User: The target is a bacterial UPF0033 domain-containing protein.

Target sequence: MTPPIDRASLVPGATVDFEDMGCGDLAIALMDAMKPLQPGQILKVRALDSGAVEDIPAWCRMRGHALLLSPDEQDREHYYIQKGA

Starting antibody Fv, numbered sequentially along each chain: VH: EVQLQESGPSLVKPSQTLSLTCSVTGDSITSGSWSWIRKFPGNKLEYMGYILLFGPIRYHPSLKSRISITRDTSKNQYYLQLNSVTTEDTATYYCARRSAYYWGQGTSVTVSS VL: DIVLTQSPATLSVTPGDSVSLSCRASQSVRKNLHWYQQKSHESPRLLIKYASRLLSGIPSRFSGSGSGTDFTLSINSVETEDFGMYFCQQNRESPLTFGGGTKLEIK

In silico complex, binder last:
Amino acid sequence: MTPPIDRASLVPGATVDFEDMGCGDLAIALMDAMKPLQPGQILKVRALDSGAVEDIPAWCRMRGHALLLSPDEQDREHYYIQKGA
Amino acid sequence: EVQLQESGPSLVKPSQTLSLTCSVTGDSITSGSWSWIRKFPGNKLEYMGYILLFGPIRYHPSLKSRISITRDTSKNQYYLQLNSVTTEDTATYYCARRSAYYWGQGTSVTVSS
Amino acid sequence: DIVLTQSPATLSVTPGDSVSLSCRASQSVRKNLHWYQQKSHESPRLLIKYASRLLSGIPSRFSGSGSGTDFTLSINSVETEDFGMYFCQQNRESPLTFGGGTKLEIK
Repeated sequence: MTPPIDRASLVPGATVDFEDMGCGDLAIALMDAMKPLQPGQILKVRALDSGAVEDIPAWCRMRGHALLLSPDEQDREHYYIQKGA
Repeated sequence: EVQLQESGPSLVKPSQTLSLTCSVTGDSITSGSWSWIRKFPGNKLEYMGYILLFGPIRYHPSLKSRISITRDTSKNQYYLQLNSVTTEDTATYYCARRSAYYWGQGTSVTVSS
Repeated sequence: DIVLTQSPATLSVTPGDSVSLSCRASQSVRKNLHWYQQKSHESPRLLIKYASRLLSGIPSRFSGSGSGTDFTLSINSVETEDFGMYFCQQNRESPLTFGGGTKLEIK
């Protein structure tokens, strides 16, 4: 069994706030935010759109990025996405 | 506190270009996404377009051929240009942060000969 | 484009009445439906985000419900300051669109 990811050990390479941005705007913003990062670096994303809980994981799968953390009871607003190779 | 203020002409002649400025204080224009919205006589609202955090721009399809939204980060302002106006462009124009928490007071623009 | 149809176009009430305003979407917007108030000579004011999330500073007599295509804004015991225009707006799909509005006026 893989141990849970320790939120305190994650060091973001960039942090962005997309507010209530959703749908196609969210995908464009994610692509732009990832451009300056190197593979393995982490993007911390604040996303408040109600559809982001479905859209961000799907985007990560399509682009080959690892979704390390989604919002939970500890942090209701942030996603941590590791850029793929 | 974030504040937005529209400025520009109140009267524009048909076929001319409408140019409006939104001045933003209390936050950097590069930290958010910013919109232009208008209200027609008869209380209809139209979301004209917006500039996203990293620079990409979205326009309402009906305006795409004649609208331009730009920003100047050194002045902390963003702009609307609407080309080839007609009397149907008479409206109150608002700038707003795209999240909708912050709005300018609006500026009334009449298109008339 | 997602069309939002608001009804009624005008709602005439006496202060103290309770009212409901309807917004129907031409296709599902899930919970991505937001409500605004606009009084005469003022800018629009956001009341409710995501169908039911009341913004801080908005009186508790306002509430929202619905998902998918049918949404309701309710005002329990209308006050004189509540008269004005009410708009719904969706952000599920670009272009972002507003409903045609409901005018709440004194009877």

Advisor: The structures and binding outcomes here are all computed predictions, with no experimental measurements behind them.

User: What happens on mutating heavy-chain leucine 53 to arginine and light-chain arginine 30 to tryptophan?

Advisor: This candidate is a poorer predicted binder than the starting design. Neither can be placed reliably on the target, so contacts cannot explain the difference.

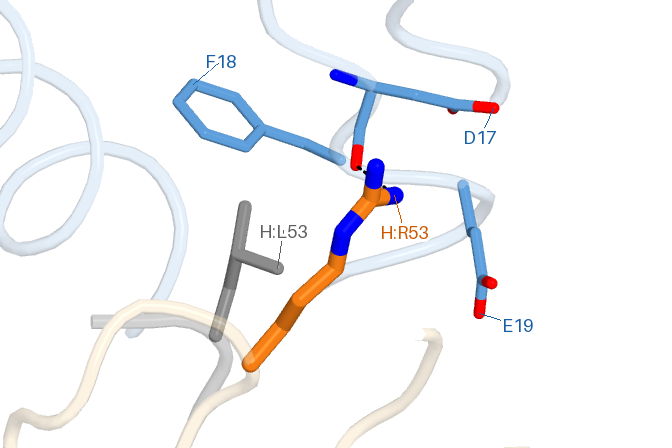
Heavy-chain leucine 53 to arginine, with the old side chain gray, the new one orange, and target Asp17, Phe18 and Glu19 blue. Throughout, dashed lines are the polar contacts of just the one model drawn; a bond that most other predictions lack is treated as absent in the text.

User: What about heavy-chain leucine 52 to asparagine, heavy-chain serine 99 to histidine and light-chain arginine 92 to leucine?

Advisor: Together they are predicted to diminish binding relative to the start. The antibody's position remains uncertain, leaving no contacts to interpret.

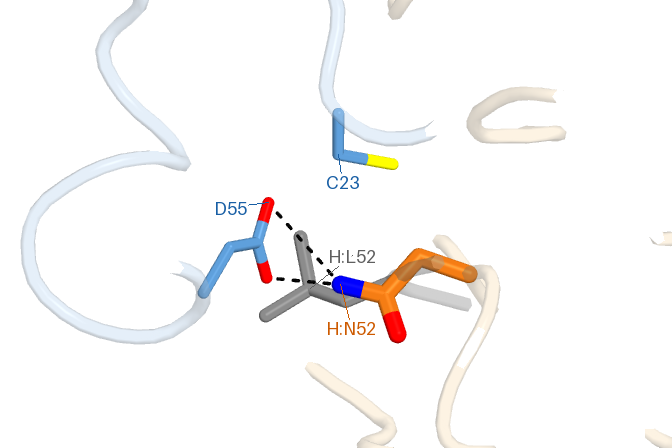
Heavy-chain leucine 52 to asparagine, with the old binder overlaid on the new pose and target Cys23 and Asp55 shown.

User: And heavy-chain tyrosine 50 to phenylalanine with light-chain lysine 49 to leucine?

Advisor: The result is another poorer predicted binder, again without a dependable structure to explain it. The starting design remains the best design so far.

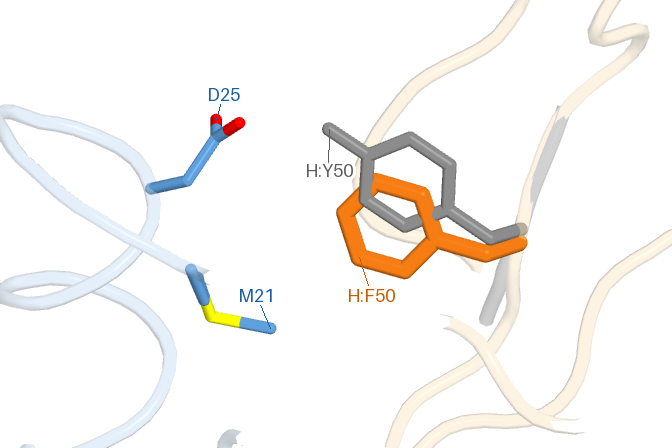
Heavy-chain tyrosine 50 to phenylalanine, with the old binder overlaid on the new pose and target Met21 and Asp25 shown.

User: How does heavy-chain proline 56 to threonine fare?

Advisor: It is predicted to boost binding and is carried forward. The antibody now takes a well-defined position, with this CDR-H2 threonine resting against target Ile28 and hydrogen bonding to target Asp32. Unlike proline, threonine has a hydroxyl and a backbone NH to offer an acid, which probably suits this spot.

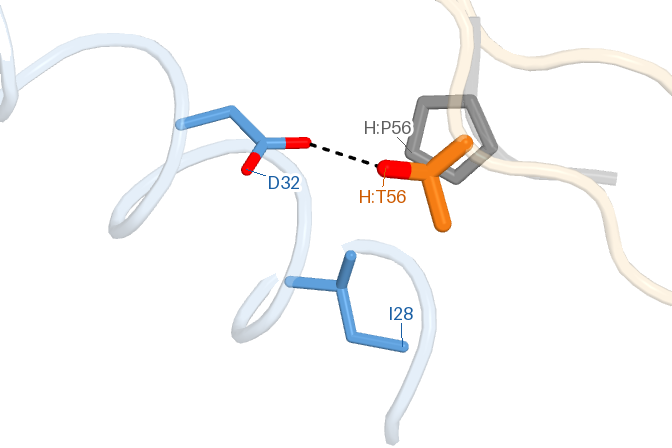
Heavy-chain proline 56 to threonine, with target Ile28 and Asp32.

User: What comes of heavy-chain serine 99 to aspartate plus light-chain asparagine 32 to arginine?

Advisor: This is a far poorer predicted binder than the best design so far. Beforehand, heavy-chain Ser99 lies against target Glu19, and light-chain Asn32 hydrogen bonds to target Asp49 and Ser50. Afterward, no reliable placement remains. Repulsion between acids or crowding by arginine could be responsible, but the mutations are not separated.

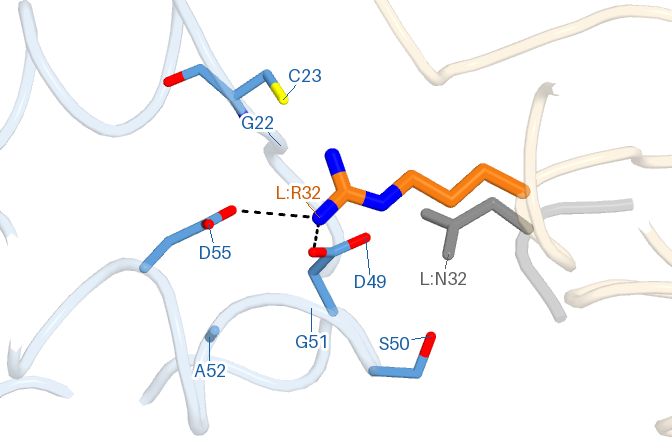
Light-chain asparagine 32 to arginine, with target residues including Asp49, Ser50 and Gly51.

User: What does heavy-chain arginine 98 to tyrosine do?

Advisor: It gives a better predicted binder, now the best design so far. The CDR-H3 arginine forms salt bridges with target Asp20 and Asp25 and touches target Met21. Tyrosine gives up the bridges but lies against target Met21 and Asp25, hydrogen bonding to the latter.

Light-chain Asn91 gains a hydrogen bond to target Asp49, while light-chain Tyr50 trades bonds to the backbone of target Leu48 and Asp49 for ones to the Asp20 backbone and Asp49 side chain. This rearrangement may outweigh the lost bridges and the lost contact between heavy-chain Ser99 and target Glu19.

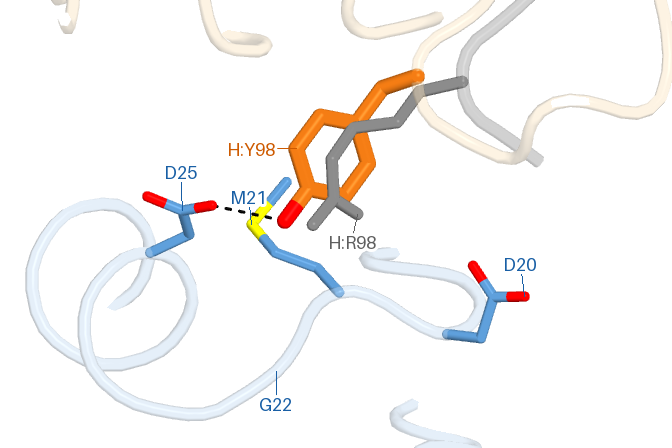
Heavy-chain arginine 98 to tyrosine, with target Asp20, Met21, Gly22 and Asp25.

User: And light-chain asparagine 91 to threonine?

Advisor: That mutation is predicted to diminish binding, so asparagine stays. Its position in CDR-L3 lets it hydrogen bond to target Asp49 and the backbone of target Asp20, whereas threonine only grazes target Gly22. The shorter, branched side chain probably cannot reach the same partners.

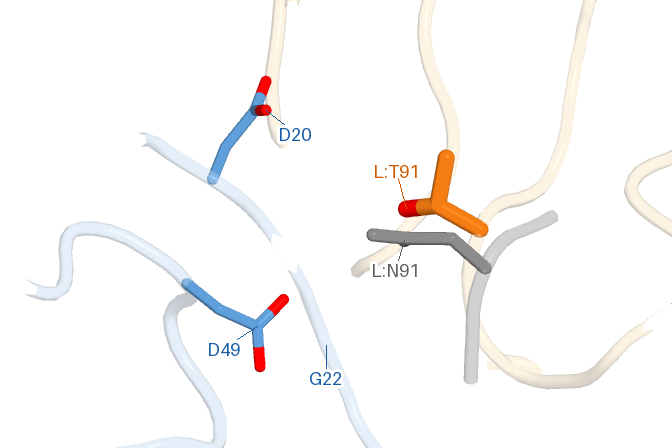
Light-chain asparagine 91 to threonine, with target Asp20, Gly22 and Asp49.

User: What about three heavy-chain mutations together: glycine 32 to arginine, leucine 53 to proline and isoleucine 57 to threonine?

Advisor: The candidate is a better predicted binder, and all three are kept. Where glycine makes no lasting contact, heavy-chain Arg32 in CDR-H1 forms salt bridges with target Asp17 and Glu19. Heavy-chain Pro53 meets target Phe18 as leucine does, and neither residue at heavy-chain position 57 consistently touches the target. The new charge pairs plausibly offset lost light-chain hydrogen bonds to target Asp49 and Ser50, though no single mutation can be credited.

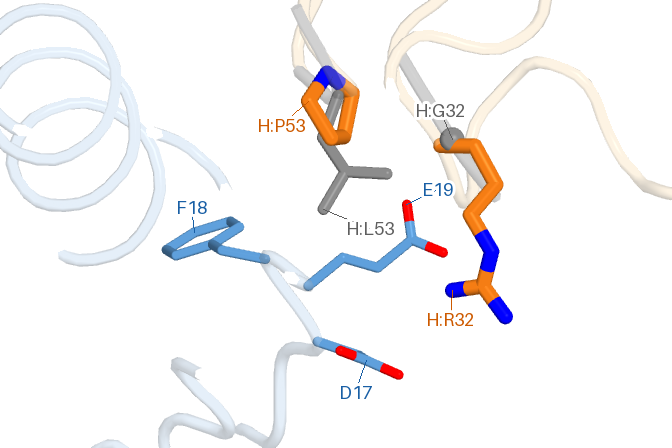
Heavy-chain leucine 53 to proline and glycine 32 to arginine, with target Asp17, Phe18 and Glu19.

User: How do heavy-chain serine 33 to alanine and light-chain lysine 31 to aspartate fare?

Advisor: The pair is predicted to boost binding and joins the best design so far. Heavy-chain residue 33 only brushes target Met21 either way. In CDR-L1, light-chain Asp31 turns lysine's faint contact with target Ser50 into a hydrogen bond. A carboxylate is a good partner for a hydroxyl, which may explain the gain, although the alanine could also contribute.

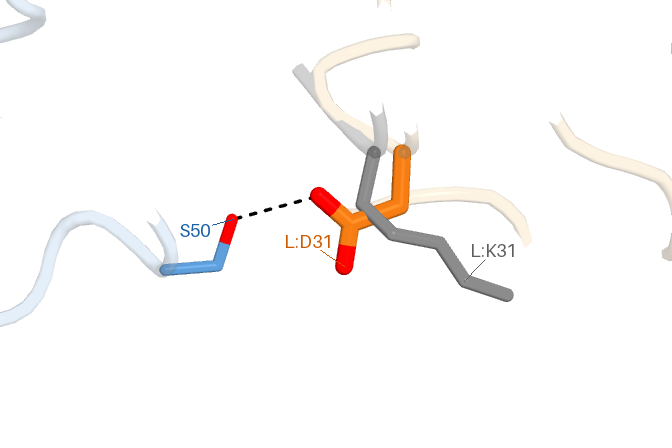
Light-chain lysine 31 to aspartate, with target Ser50.

User: What happens with heavy-chain tyrosine 50 to tryptophan, heavy-chain phenylalanine 54 to leucine and light-chain aspartate 31 to threonine?

Advisor: They make a poorer predicted binder and are dropped. Tryptophan still lies against target Asp25 but loses tyrosine's hydrogen bond to it. Heavy-chain Phe54 covers target Val16, Phe18, Asp32 and Ala33, while leucine reaches only target Ala33 and Pro36. Light-chain Thr31 merely skims target Ser50, without aspartate's hydrogen bond. Any of these losses could matter.

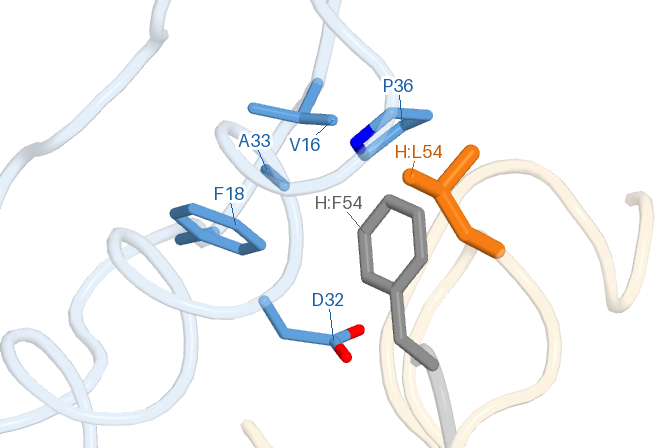
Heavy-chain phenylalanine 54 to leucine, with target Val16, Phe18, Asp32, Ala33 and Pro36.

User: And heavy-chain phenylalanine 54 to isoleucine, heavy-chain threonine 56 to aspartate and light-chain asparagine 32 to aspartate?

Advisor: This combination is predicted to diminish binding sharply, and the antibody's placement becomes uncertain. Heavy-chain Thr56 and light-chain Asn32 hydrogen bond to target Asp32 and Asp49 respectively, so aspartates there would probably face like charges. Removing the phenylalanine ring from its largely nonpolar patch may add to the cost.

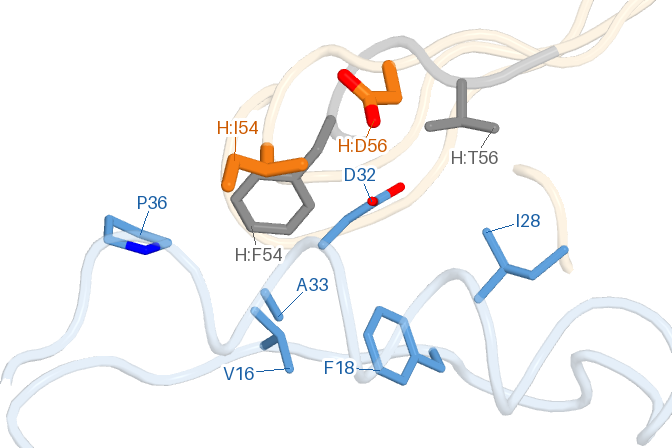
Heavy-chain phenylalanine 54 to isoleucine and threonine 56 to aspartate, with target residues including Phe18, Ile28 and Asp32.

User: What about heavy-chain tyrosine 98 to glycine with light-chain tyrosine 50 to asparagine?

Advisor: This candidate is a better predicted binder and becomes the best design so far. Heavy-chain Gly98 gives up tyrosine's contacts with target Met21 and Asp25 and just brushes target Glu19. Light-chain Tyr50 touches target Asp20, Asp49 and Ser50, with a hydrogen bond to Asp49, while asparagine scarcely reaches Asp20.

These local losses do not explain the gain. Elsewhere, heavy-chain Ser31 gains a backbone-to-backbone hydrogen bond with target Asp17, heavy-chain Leu52 trades target Met21 for Asp32, and heavy-chain Pro53 replaces its neighbor Phe54 against target Val16. Removing two bulky rings may let the antibody settle differently.

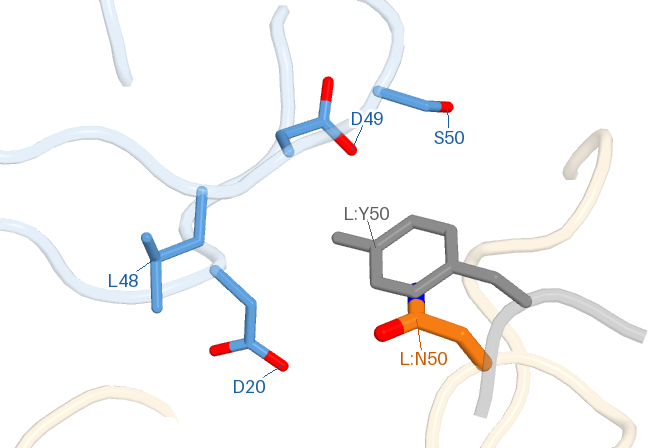
Light-chain tyrosine 50 to asparagine, with target Asp20, Leu48, Asp49 and Ser50.

User: What does light-chain arginine 30 to lysine do?

Advisor: Predicted binding is essentially unchanged, and arginine stays. It only grazes target Gly51, and lysine makes no persistent contact, so little seems to depend on this swap.

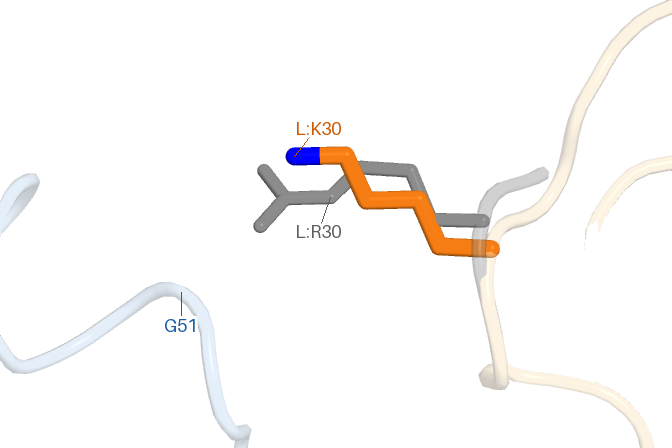
Light-chain arginine 30 to lysine, with target Gly51.

User: And heavy-chain proline 53 to asparagine?

Advisor: It is predicted to diminish binding, so proline is retained. Proline sits against target Val16 and Phe18. Asparagine keeps the first contact and adds a hydrogen bond from its backbone to target Asp32, but loses target Phe18. A nonpolar side chain seems better suited to this patch.

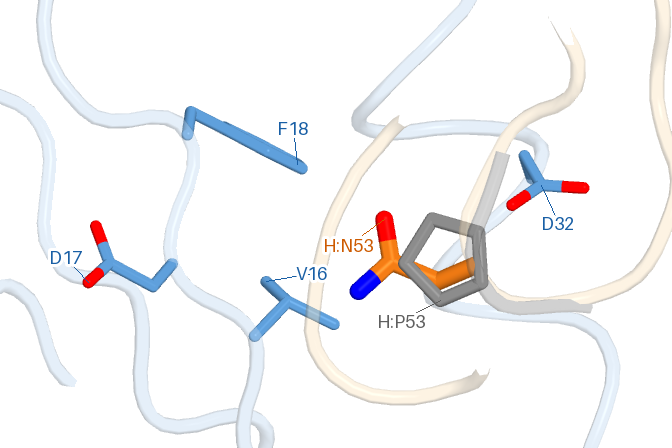
Heavy-chain proline 53 to asparagine, with target Val16, Asp17, Phe18 and Asp32.

User: How do heavy-chain glycine 98 to aspartate and light-chain arginine 30 to leucine fare?

Advisor: They yield a much poorer predicted binder than the best design so far. Where glycine hardly meets target Glu19, heavy-chain Asp98 presses a negative charge against it. Light-chain Leu30 loses arginine's faint touch on target Gly51. Repulsion is the likelier cause, though it is not isolated. New contacts from heavy-chain Arg32 and Tyr101 to target Glu19 and Asp20 do not make up the loss.

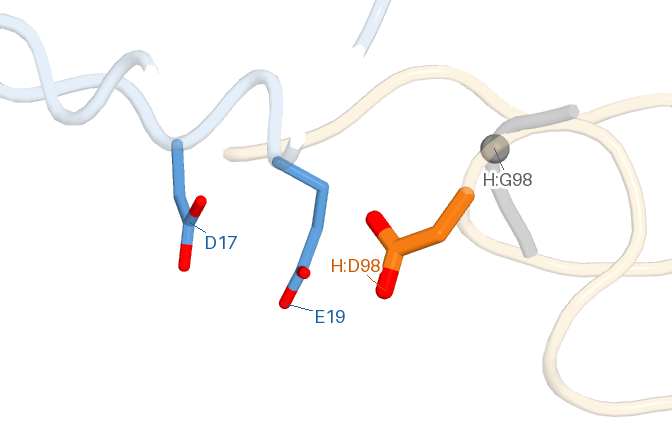
Heavy-chain glycine 98 to aspartate, with target Asp17 and Glu19.

User: Which design is best overall?

Advisor: The candidate that introduces heavy-chain Gly98 and light-chain Asn50, a far better predicted binder than the start, with a confidently modelled interface. It also carries heavy-chain Arg32, Ala33, Pro53, Thr56 and Thr57, and light-chain Asp31.

Its sequence: VH: EVQLQESGPSLVKPSQTLSLTCSVTGDSITSRAWSWIRKFPGNKLEYMGYILPFGTTRYHPSLKSRISITRDTSKNQYYLQLNSVTTEDTATYYCARGSAYYWGQGTSVTVSS VL: DIVLTQSPATLSVTPGDSVSLSCRASQSVRDNLHWYQQKSHESPRLLIKNASRLLSGIPSRFSGSGSGTDFTLSINSVETEDFGMYFCQQNRESPLTFGGGTKLEIK

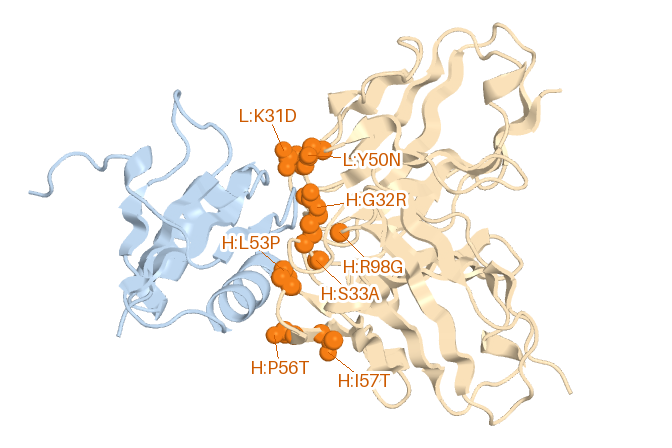
The whole final complex, with the target pale blue, the binder pale orange and side chains that differ from the start as orange spheres.

User: What does this target want from a binder?

Advisor: The predictions favor positive charges and hydrogen-bond donors facing its acids. Heavy-chain Arg32, Arg58 and Arg97 pair with target Asp17, Asp25 and Glu19 respectively. Heavy-chain Tyr50 and light-chain Ser94 bond to target Asp25, heavy-chain Thr56 to target Asp32, and light-chain Asn32 to target Asp49. Light-chain Asn91 and Arg92 hold the target backbone at Asp20, Gly22 and Gly24.

They also favor nonpolar residues in CDR-H2: heavy-chain Leu52 against target Ile28 and Ala29, heavy-chain Pro53 against target Val16 and Phe18, and heavy-chain Phe54 against target Ala33 and Pro36. Small, neutral residues are preferred at heavy-chain 98 and light-chain 50, at least as a pair.

They disfavor asparagine at heavy-chain 53 and threonine at light-chain 91. Above all, they argue against aspartate at heavy-chain 56, 98 or 99 or light-chain 32, all near target acids, although each appears only alongside other mutations. Light-chain Asp31 is tolerated near target Asp49, so that caution depends on the position.